Editing a nanobody against PqqD

The nanobody covered a surface of PqqD, coenzyme PQQ synthesis protein D from Methylomonas methanica, made of helices, strands and nearby loops. Hydrophobic side chains lay there among polar and charged ones, many of them acidic. All structures and binding changes described here came from a computational model judging predicted interfaces, and none was measured.

The target sequence was: MSRVYRLETPPVIVSDYNDEVVVYNILSTSVHLLDSFSFRLLLSANQSTGNNELIEDAERELKISFESAKEYVDNALIAFRKLGLLA

The starting nanobody, numbered sequentially along its chain, was: QVQLVESGGSLVQPGGSLRLSCAASGRNFSLHDVGWFRQAPGKEREFVAAISWRFGRTNYADSAKGRFTLSRDNTKNTVYLQMNSLKPDDTAVYYCAANVFFIYSRRADLYDYWGQGTQVTVSS

Predicted complex (target, then binder):
Amino acid sequence: MSRVYRLETPPVIVSDYNDEVVVYNILSTSVHLLDSFSFRLLLSANQSTGNNELIEDAERELKISFESAKEYVDNALIAFRKLGLLA
Amino acid sequence: QVQLVESGGSLVQPGGSLRLSCAASGRNFSLHDVGWFRQAPGKEREFVAAISWRFGRTNYADSAKGRFTLSRDNTKNTVYLQMNSLKPDDTAVYYCAANVFFIYSRRADLYDYWGQGTQVTVSS
């Protein structure tokens, strides 16, 4: 069962389908598909969670090295900013 | 870091078929979504198709639906684009691209790694 709800930060409509999350950016009218971890990363980044904690979460959740987790997080934050999903 | 090499581009007659390959190497390949883009002379690079490596989901541009099929071979770290019923409008340099995190996108500027391209020419 999917859940649909709206967030203020970032300003999106979210359709959560368990392993997949559809994010509609209200301001840009763009639609993006994320896995559930990347969606939680988006939320954590918007709540000013420190980069080290984000990287540790990626390392643990994705079961990858610290270096790979850092690359993941660094690129995700860049992409989120490009998409207007991270202020 | 991911390195991508495309192959399989050729000259083919309308109605013909080609299979493009995108061979990937590097750490963390299993975390990448792989996309195919194409660029005709004088035009902007456009999305063709993408596959999520982790989830195996595929997404096709309208121009590719029903004619092109993505598949992957995890033992060879290779993604294939089977192109059938080719038309002159399909003539372009085809690029494969990958990103290192799960944001499944048709936007070229979200892909971190790009191959050198392979030329596909459809001509009578």

The binder's CDR3 loop lay across the target's Tyr72 to Leu83 stretch and its Leu33 strand, CDR2 reached the target's Glu20 and Asp35, and CDR1 met its Ile64 and Ser68. Each candidate was made from the running best, initially this design, and compared with it.

If Phe55 to Val in CDR2 and Ile103 to Leu, Tyr104 to Phe and Leu110 to Pro in CDR3 were made, the binder was predicted to bind worse. The old residues had rested against the target's Asp35, Leu34, Leu33 and the Ala79, Lys82 and Leu83 patch, respectively. The candidate could not be placed reliably, so its contacts were unknown. Proline may have distorted the loop, but no edit could be singled out.

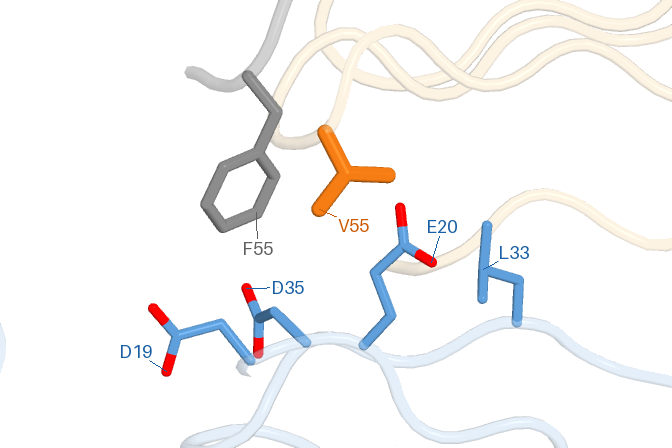
Phe55 to Val near target Asp19, Glu20, Leu33 and Asp35, with the old side chain gray, the new one orange and target residues blue. Each close-up shows one of several predicted models, with close polar atoms joined by dashes; the description keeps to bonds found in a majority of the models.

Carrying Arg54 to Ser and Phe55 to Ser in CDR2, with Phe101 to Glu and Phe102 to Ile in CDR3, the binder was expected to be weaker than the running best. Arg54 had formed a salt bridge with target Asp35, and Phe101 had lain among target Tyr72, Asn75, Ala76, Ala79 and Phe80. No dependable complex emerged. Losing a charge pair and putting an acid in a largely hydrophobic site were both plausible costs.

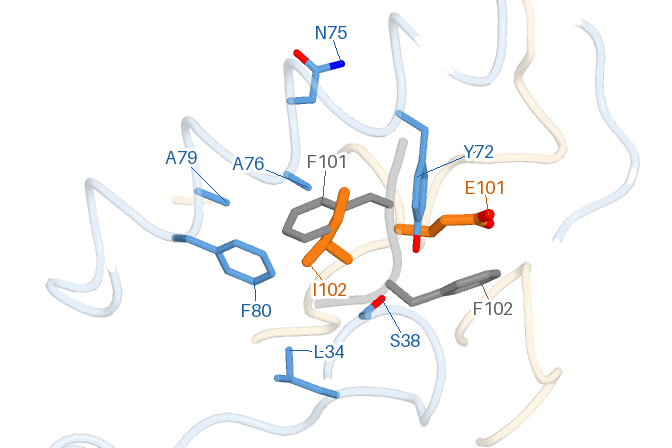
Phe101 to Glu and Phe102 to Ile near target Leu34, Tyr72, Ala76 and Phe80.

Against the target, the Phe101 to Trp variant was a worse predicted binder than the running best. Its placement was uncertain, but the larger ring may not have fitted the space beside target Tyr72, Ala76 and Phe80 that phenylalanine had occupied.

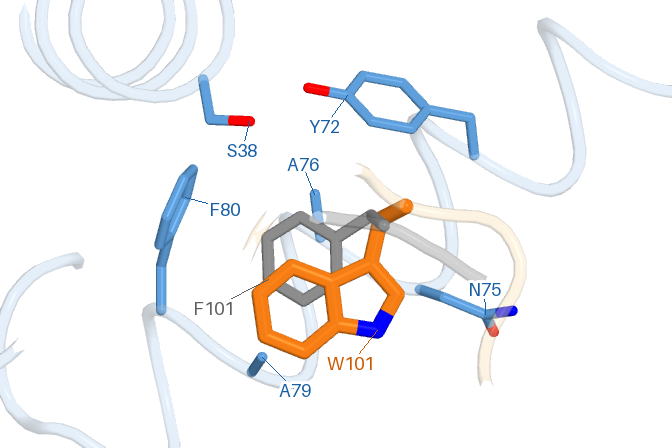
Phe101 to Trp near target Tyr72, Asn75, Ala76, Ala79 and Phe80.

If Tyr113 to Phe was made in CDR3, predicted binding weakened. Tyr113 had hydrogen bonded to target Glu71. The new complex was too uncertain to inspect, but the edit removed only a hydroxyl, which suggested that this bond mattered.

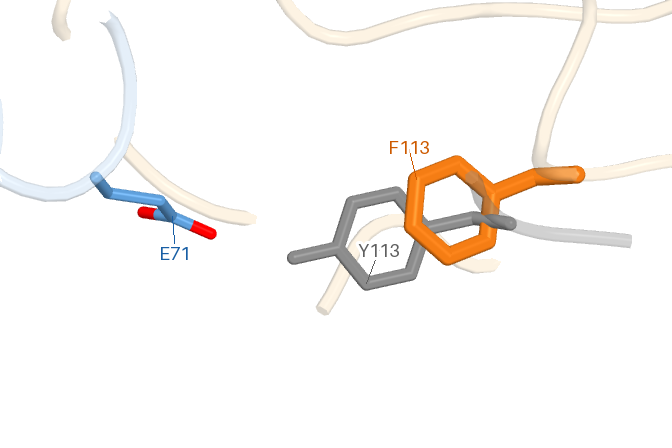
Tyr113 to Phe beside target Glu71.

Carrying Phe101 to Thr, Tyr104 to Asp, Leu110 to Phe and Asp112 to Asn, all in CDR3, the binder was predicted to be stronger and became the running best. Thr101 kept target Tyr72, Asn75 and Ala76 but gave up Ala79 and Phe80, while the binder's Ile103 gained contact with Ala76, perhaps using the freed room. Asp104 retained the backbone hydrogen bond to target Leu33, and Phe110 covered the same patch as leucine had. Asn112 hydrogen bonded to target Asn75, which aspartate had only grazed, and the binder's Asp109 gained a salt bridge with target Lys82. The credit belonged to the edits as a group.

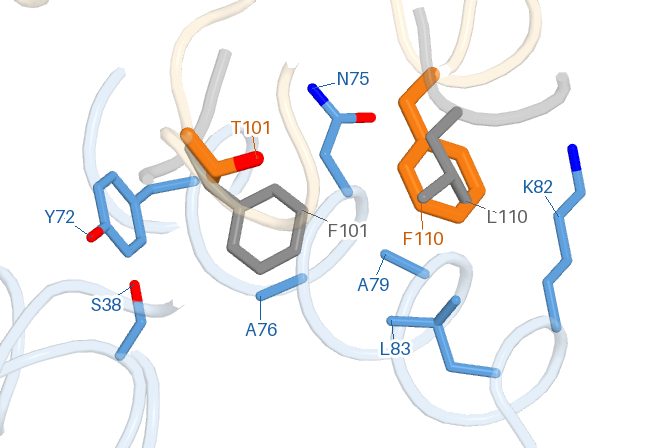
Phe101 to Thr and Leu110 to Phe near target Tyr72, Ala76, Ala79, Lys82 and Leu83.

The Arg54 to Glu variant was a worse binder than the running best in the model. Both side chains only brushed target Leu62, and the binder's Asp104 even gained contact with target His32, so the contacts did not explain the decline. A negative charge may have been unwelcome near this acidic surface.

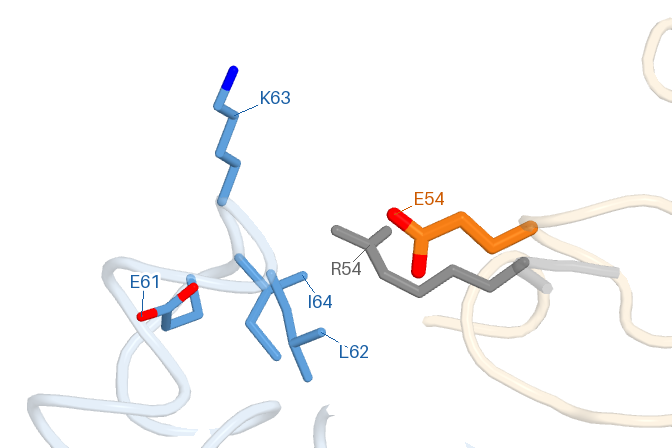
Arg54 to Glu near target Glu61, Leu62, Lys63 and Ile64.

If Leu31 to Phe in CDR1 and Phe102 to Gly, Asp104 to Thr and Tyr113 to Arg in CDR3 were made, the binder was expected to bind far worse. Leu31 had sat against target Ile64, Asp104 had bonded to the target's Leu33 backbone, and Tyr113 to its Glu71, whereas Phe102 by now made only glancing contact. With no trustworthy placement, the cause remained open, though glycine could have loosened the loop.

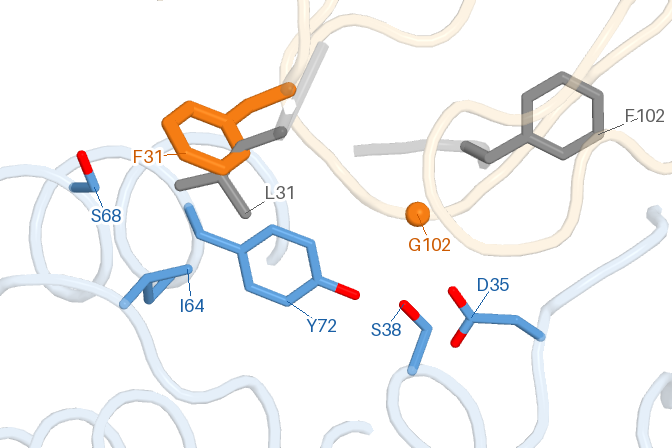
Phe102 to Gly and Leu31 to Phe near target Asp35, Ile64, Ser68 and Tyr72.

Carrying Arg106 to Trp in CDR3, the binder was predicted to be far stronger, and it became the running best. Arginine had made no lasting contact, whereas tryptophan lay against target His32 and Leu33. The binder's Asp104 also gained contact with His32 and a further hydrogen bond to the Leu33 backbone. The broad ring probably buried exposed strand surface and steadied the neighboring loop.

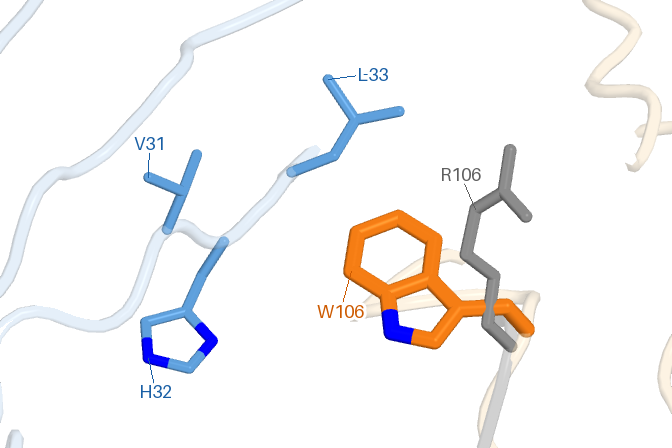
Arg106 to Trp beside target Val31, His32 and Leu33.

The variant with Arg57 to Asn in CDR2 and Asp104 to Tyr, Asn112 to Leu and Tyr113 to Asn in CDR3 was a far worse predicted binder than the running best. Every replaced residue had held a polar contact: Arg57 a salt bridge to target Asp19, Asp104 hydrogen bonds to target His32 and Leu33, Asn112 one to target Asn75, and Tyr113 one to target Glu71. The model could not settle on a complex, possibly because so many anchors changed together.

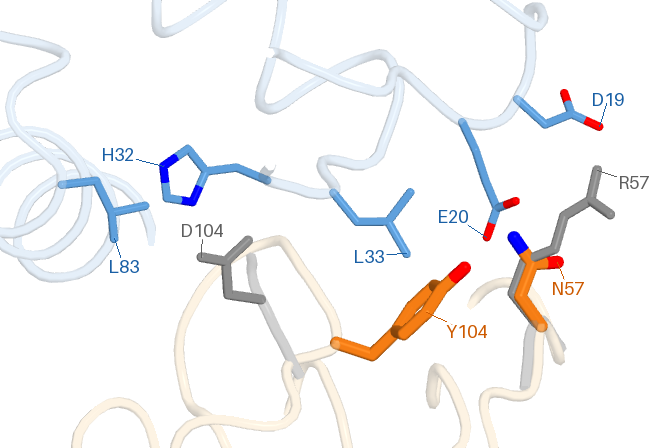
Asp104 to Tyr and Arg57 to Asn, laid onto the earlier design's pose, near target Asp19, Glu20, His32 and Leu33.

If Asp104 to Gly was made alone, computed binding was far worse, and the binder's position became uncertain. Glycine could in principle keep the backbone pairing with target Leu33, but it had no side chain to engage target His32 and would make the loop more flexible. Either effect could have undermined the hold on the strand.

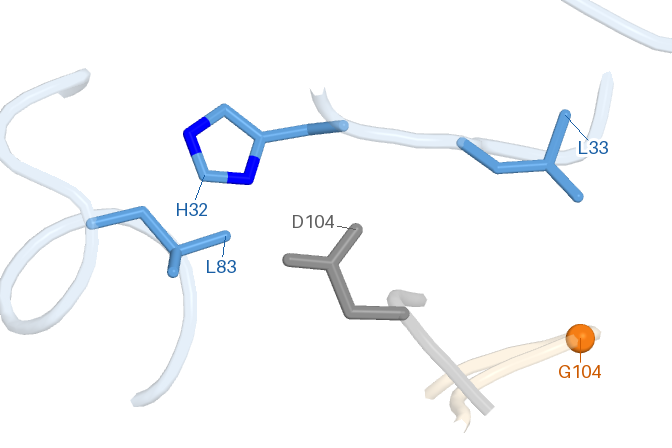
Asp104 to Gly, laid onto the earlier design's pose, near target His32, Leu33 and Leu83.

Carrying Phe102 to Asn, the binder was expected to be stronger and took over as the running best. Both residues only skimmed target Leu33 and Asp35, and the binder's Ile103 lost contact with target Ser38, so the contacts did not account for the gain. A small polar side chain may have suited the vicinity of Asp35 better than a poorly buried ring.

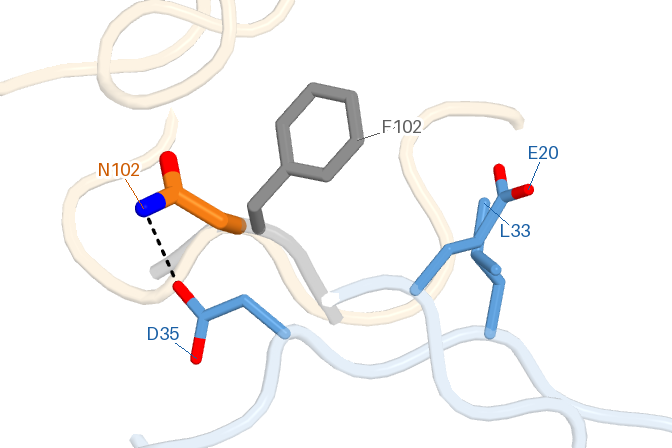
Phe102 to Asn near target Glu20, Leu33 and Asp35.

The variant with Asp33 to Asn and Val34 to Met in CDR1 and Val100 to Leu in CDR3 was a better predicted binder and became the running best. Neither CDR1 position engaged the target steadily, before or after. Leu100 reached target Ser68 and Glu71, where valine had met Glu71 and Asn75. The binder's Trp53 gained target Leu62, Arg57 bridged to target Asp19, and Thr101 hydrogen bonded to the target's Tyr72 backbone, though Phe55 left target Asp35 and Thr101 left target Asn75. This suggested a resettling of the loops, attributable to no single edit.

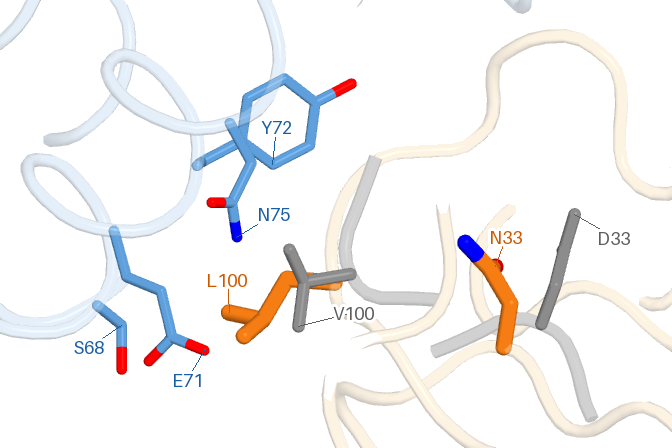
Val100 to Leu and Asp33 to Asn, with target Ser68, Glu71, Tyr72 and Asn75.

If Asn28 to Leu was made in CDR1, the binder was modelled as binding worse. Leucine pressed against target Ser68, which asparagine had hardly reached, and the binder's Leu100 gained target Tyr72. However, Thr101 lost its hydrogen bond to the Tyr72 backbone, which may have outweighed the added packing.

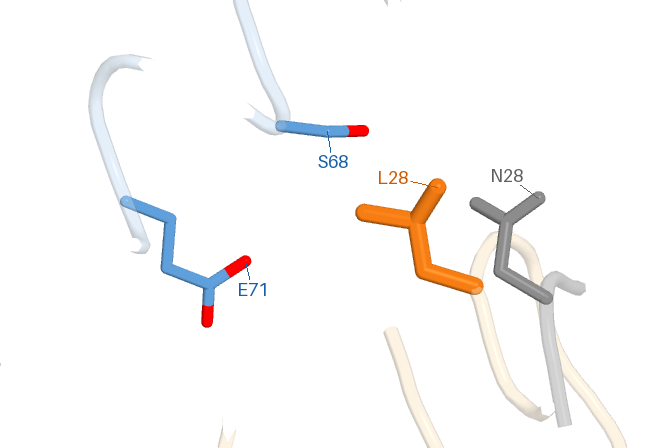
Asn28 to Leu near target Ser68 and Glu71.

Carrying Arg27 to Phe in CDR1, Arg54 to Tyr in CDR2 and Tyr113 to Asn, the binder was predicted to be far weaker than the running best. The arginines' salt bridges to target Glu67 and Asp35 disappeared, as did the hydrogen bond from position 113 to target Glu71. The binder shifted, and Thr101 came away from target Tyr72. Tyr54 found target Phe37 and hydrogen bonded to target Arg40, and Trp53 bonded to Asp35, but these gains apparently could not replace the lost partners for the target's acids.

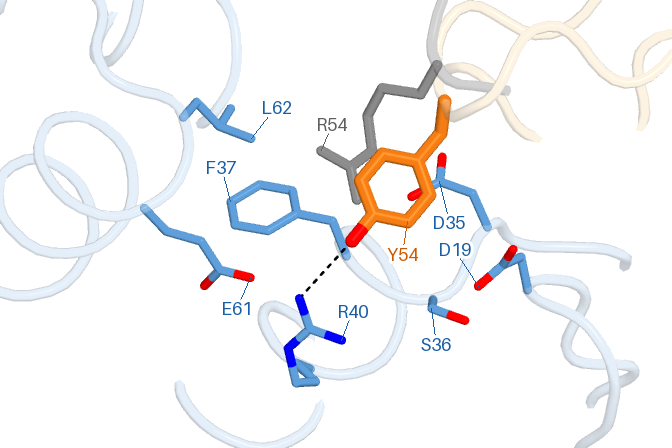
Arg54 to Tyr near target Asp35, Phe37, Arg40 and Leu62.

The variant with Arg54 to Lys, Phe55 to Gly and Asn102 to Phe was a worse binder than the running best by prediction. Lysine kept the charge but neither the salt bridge to target Asp35 nor the contact with target Leu62, and glycine gave up target Asp19. Phe102 kept the backbone hydrogen bond that Asn102 by then made with Asp35, but not its packing there. The binder's Trp53 also left Leu62, and Thr101 lost its bond to target Tyr72. A loosened CDR2 plausibly contributed.

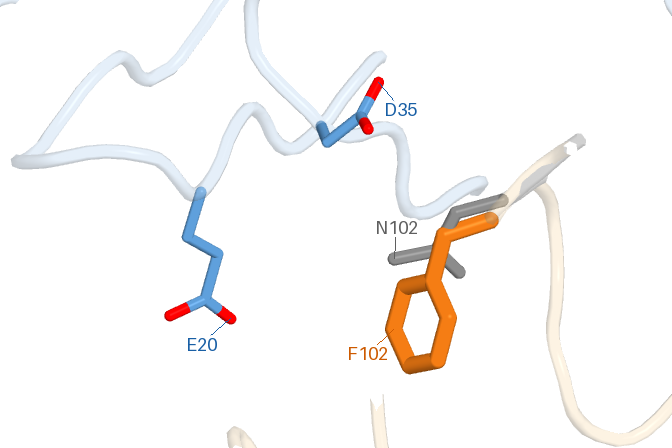
Asn102 to Phe near target Glu20 and Asp35.

If Phe55 to Glu, Thr101 to Gln, Asp109 to Glu and Phe110 to Ile were made, predicted binding was worse. Glu55 put a negative charge close to target Asp19, and the binder's Arg57 lost its salt bridge there. Gln101 still touched target Tyr72 but lacked the bond to its backbone. Glu109 no longer bridged to target Lys82, and Ile110 only grazed target Ala79, leaving Lys82 and Leu83. Any of these losses could have contributed.

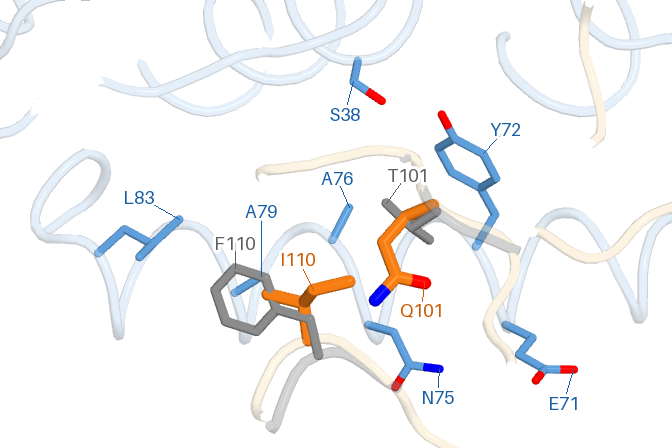
Thr101 to Gln and Phe110 to Ile near target Tyr72, Asn75, Ala76, Ala79 and Leu83.

The overall best design carried Asp33 to Asn, Val34 to Met, Val100 to Leu, Phe101 to Thr, Phe102 to Asn, Tyr104 to Asp, Arg106 to Trp, Leu110 to Phe and Asp112 to Asn. It was predicted to bind far better than the start, with a confidently modelled interface.

Its sequence was: QVQLVESGGSLVQPGGSLRLSCAASGRNFSLHNMGWFRQAPGKEREFVAAISWRFGRTNYADSAKGRFTLSRDNTKNTVYLQMNSLKPDDTAVYYCAANLTNIDSWRADFYNYWGQGTQVTVSS

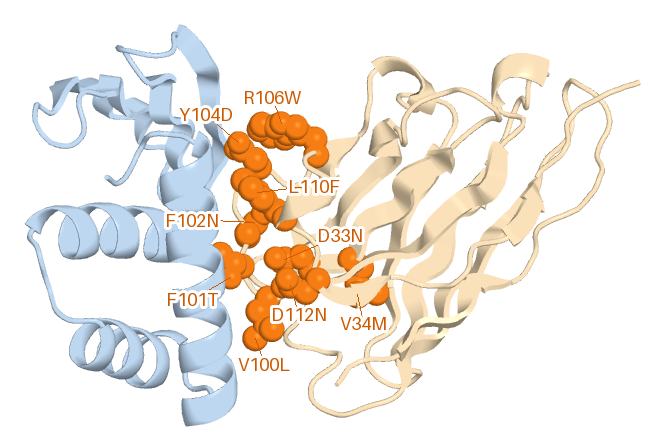
The whole final complex, with the target pale blue, the binder pale orange and side chains that differ from the start as orange spheres.

The predictions favored a binder whose CDR3 held both the target's strand and its helix. Single edits gave the clearest support for a broad aromatic at 106 over target His32 and Leu33, aspartate at 104 bonding to those residues, a small polar asparagine at 102 by target Asp35, and tyrosine's hydroxyl at 113 for target Glu71. With less direct evidence, the model favored compact Thr101 at the target's Tyr72 backbone, hydrophobic Leu100, Ile103 and Phe110 along the helix, Asn112 at target Asn75, and Asp109 opposite target Lys82. Around this core, binder arginines at 27, 54 and 57 paired with target Glu67, Asp35 and Asp19.

The predictions argued against tryptophan at 101, glycine at 104, leucine at 28, and an acid at 54 or probably 55. More broadly, they disfavored trading established hydrogen bonds and salt bridges for extra hydrophobic contact.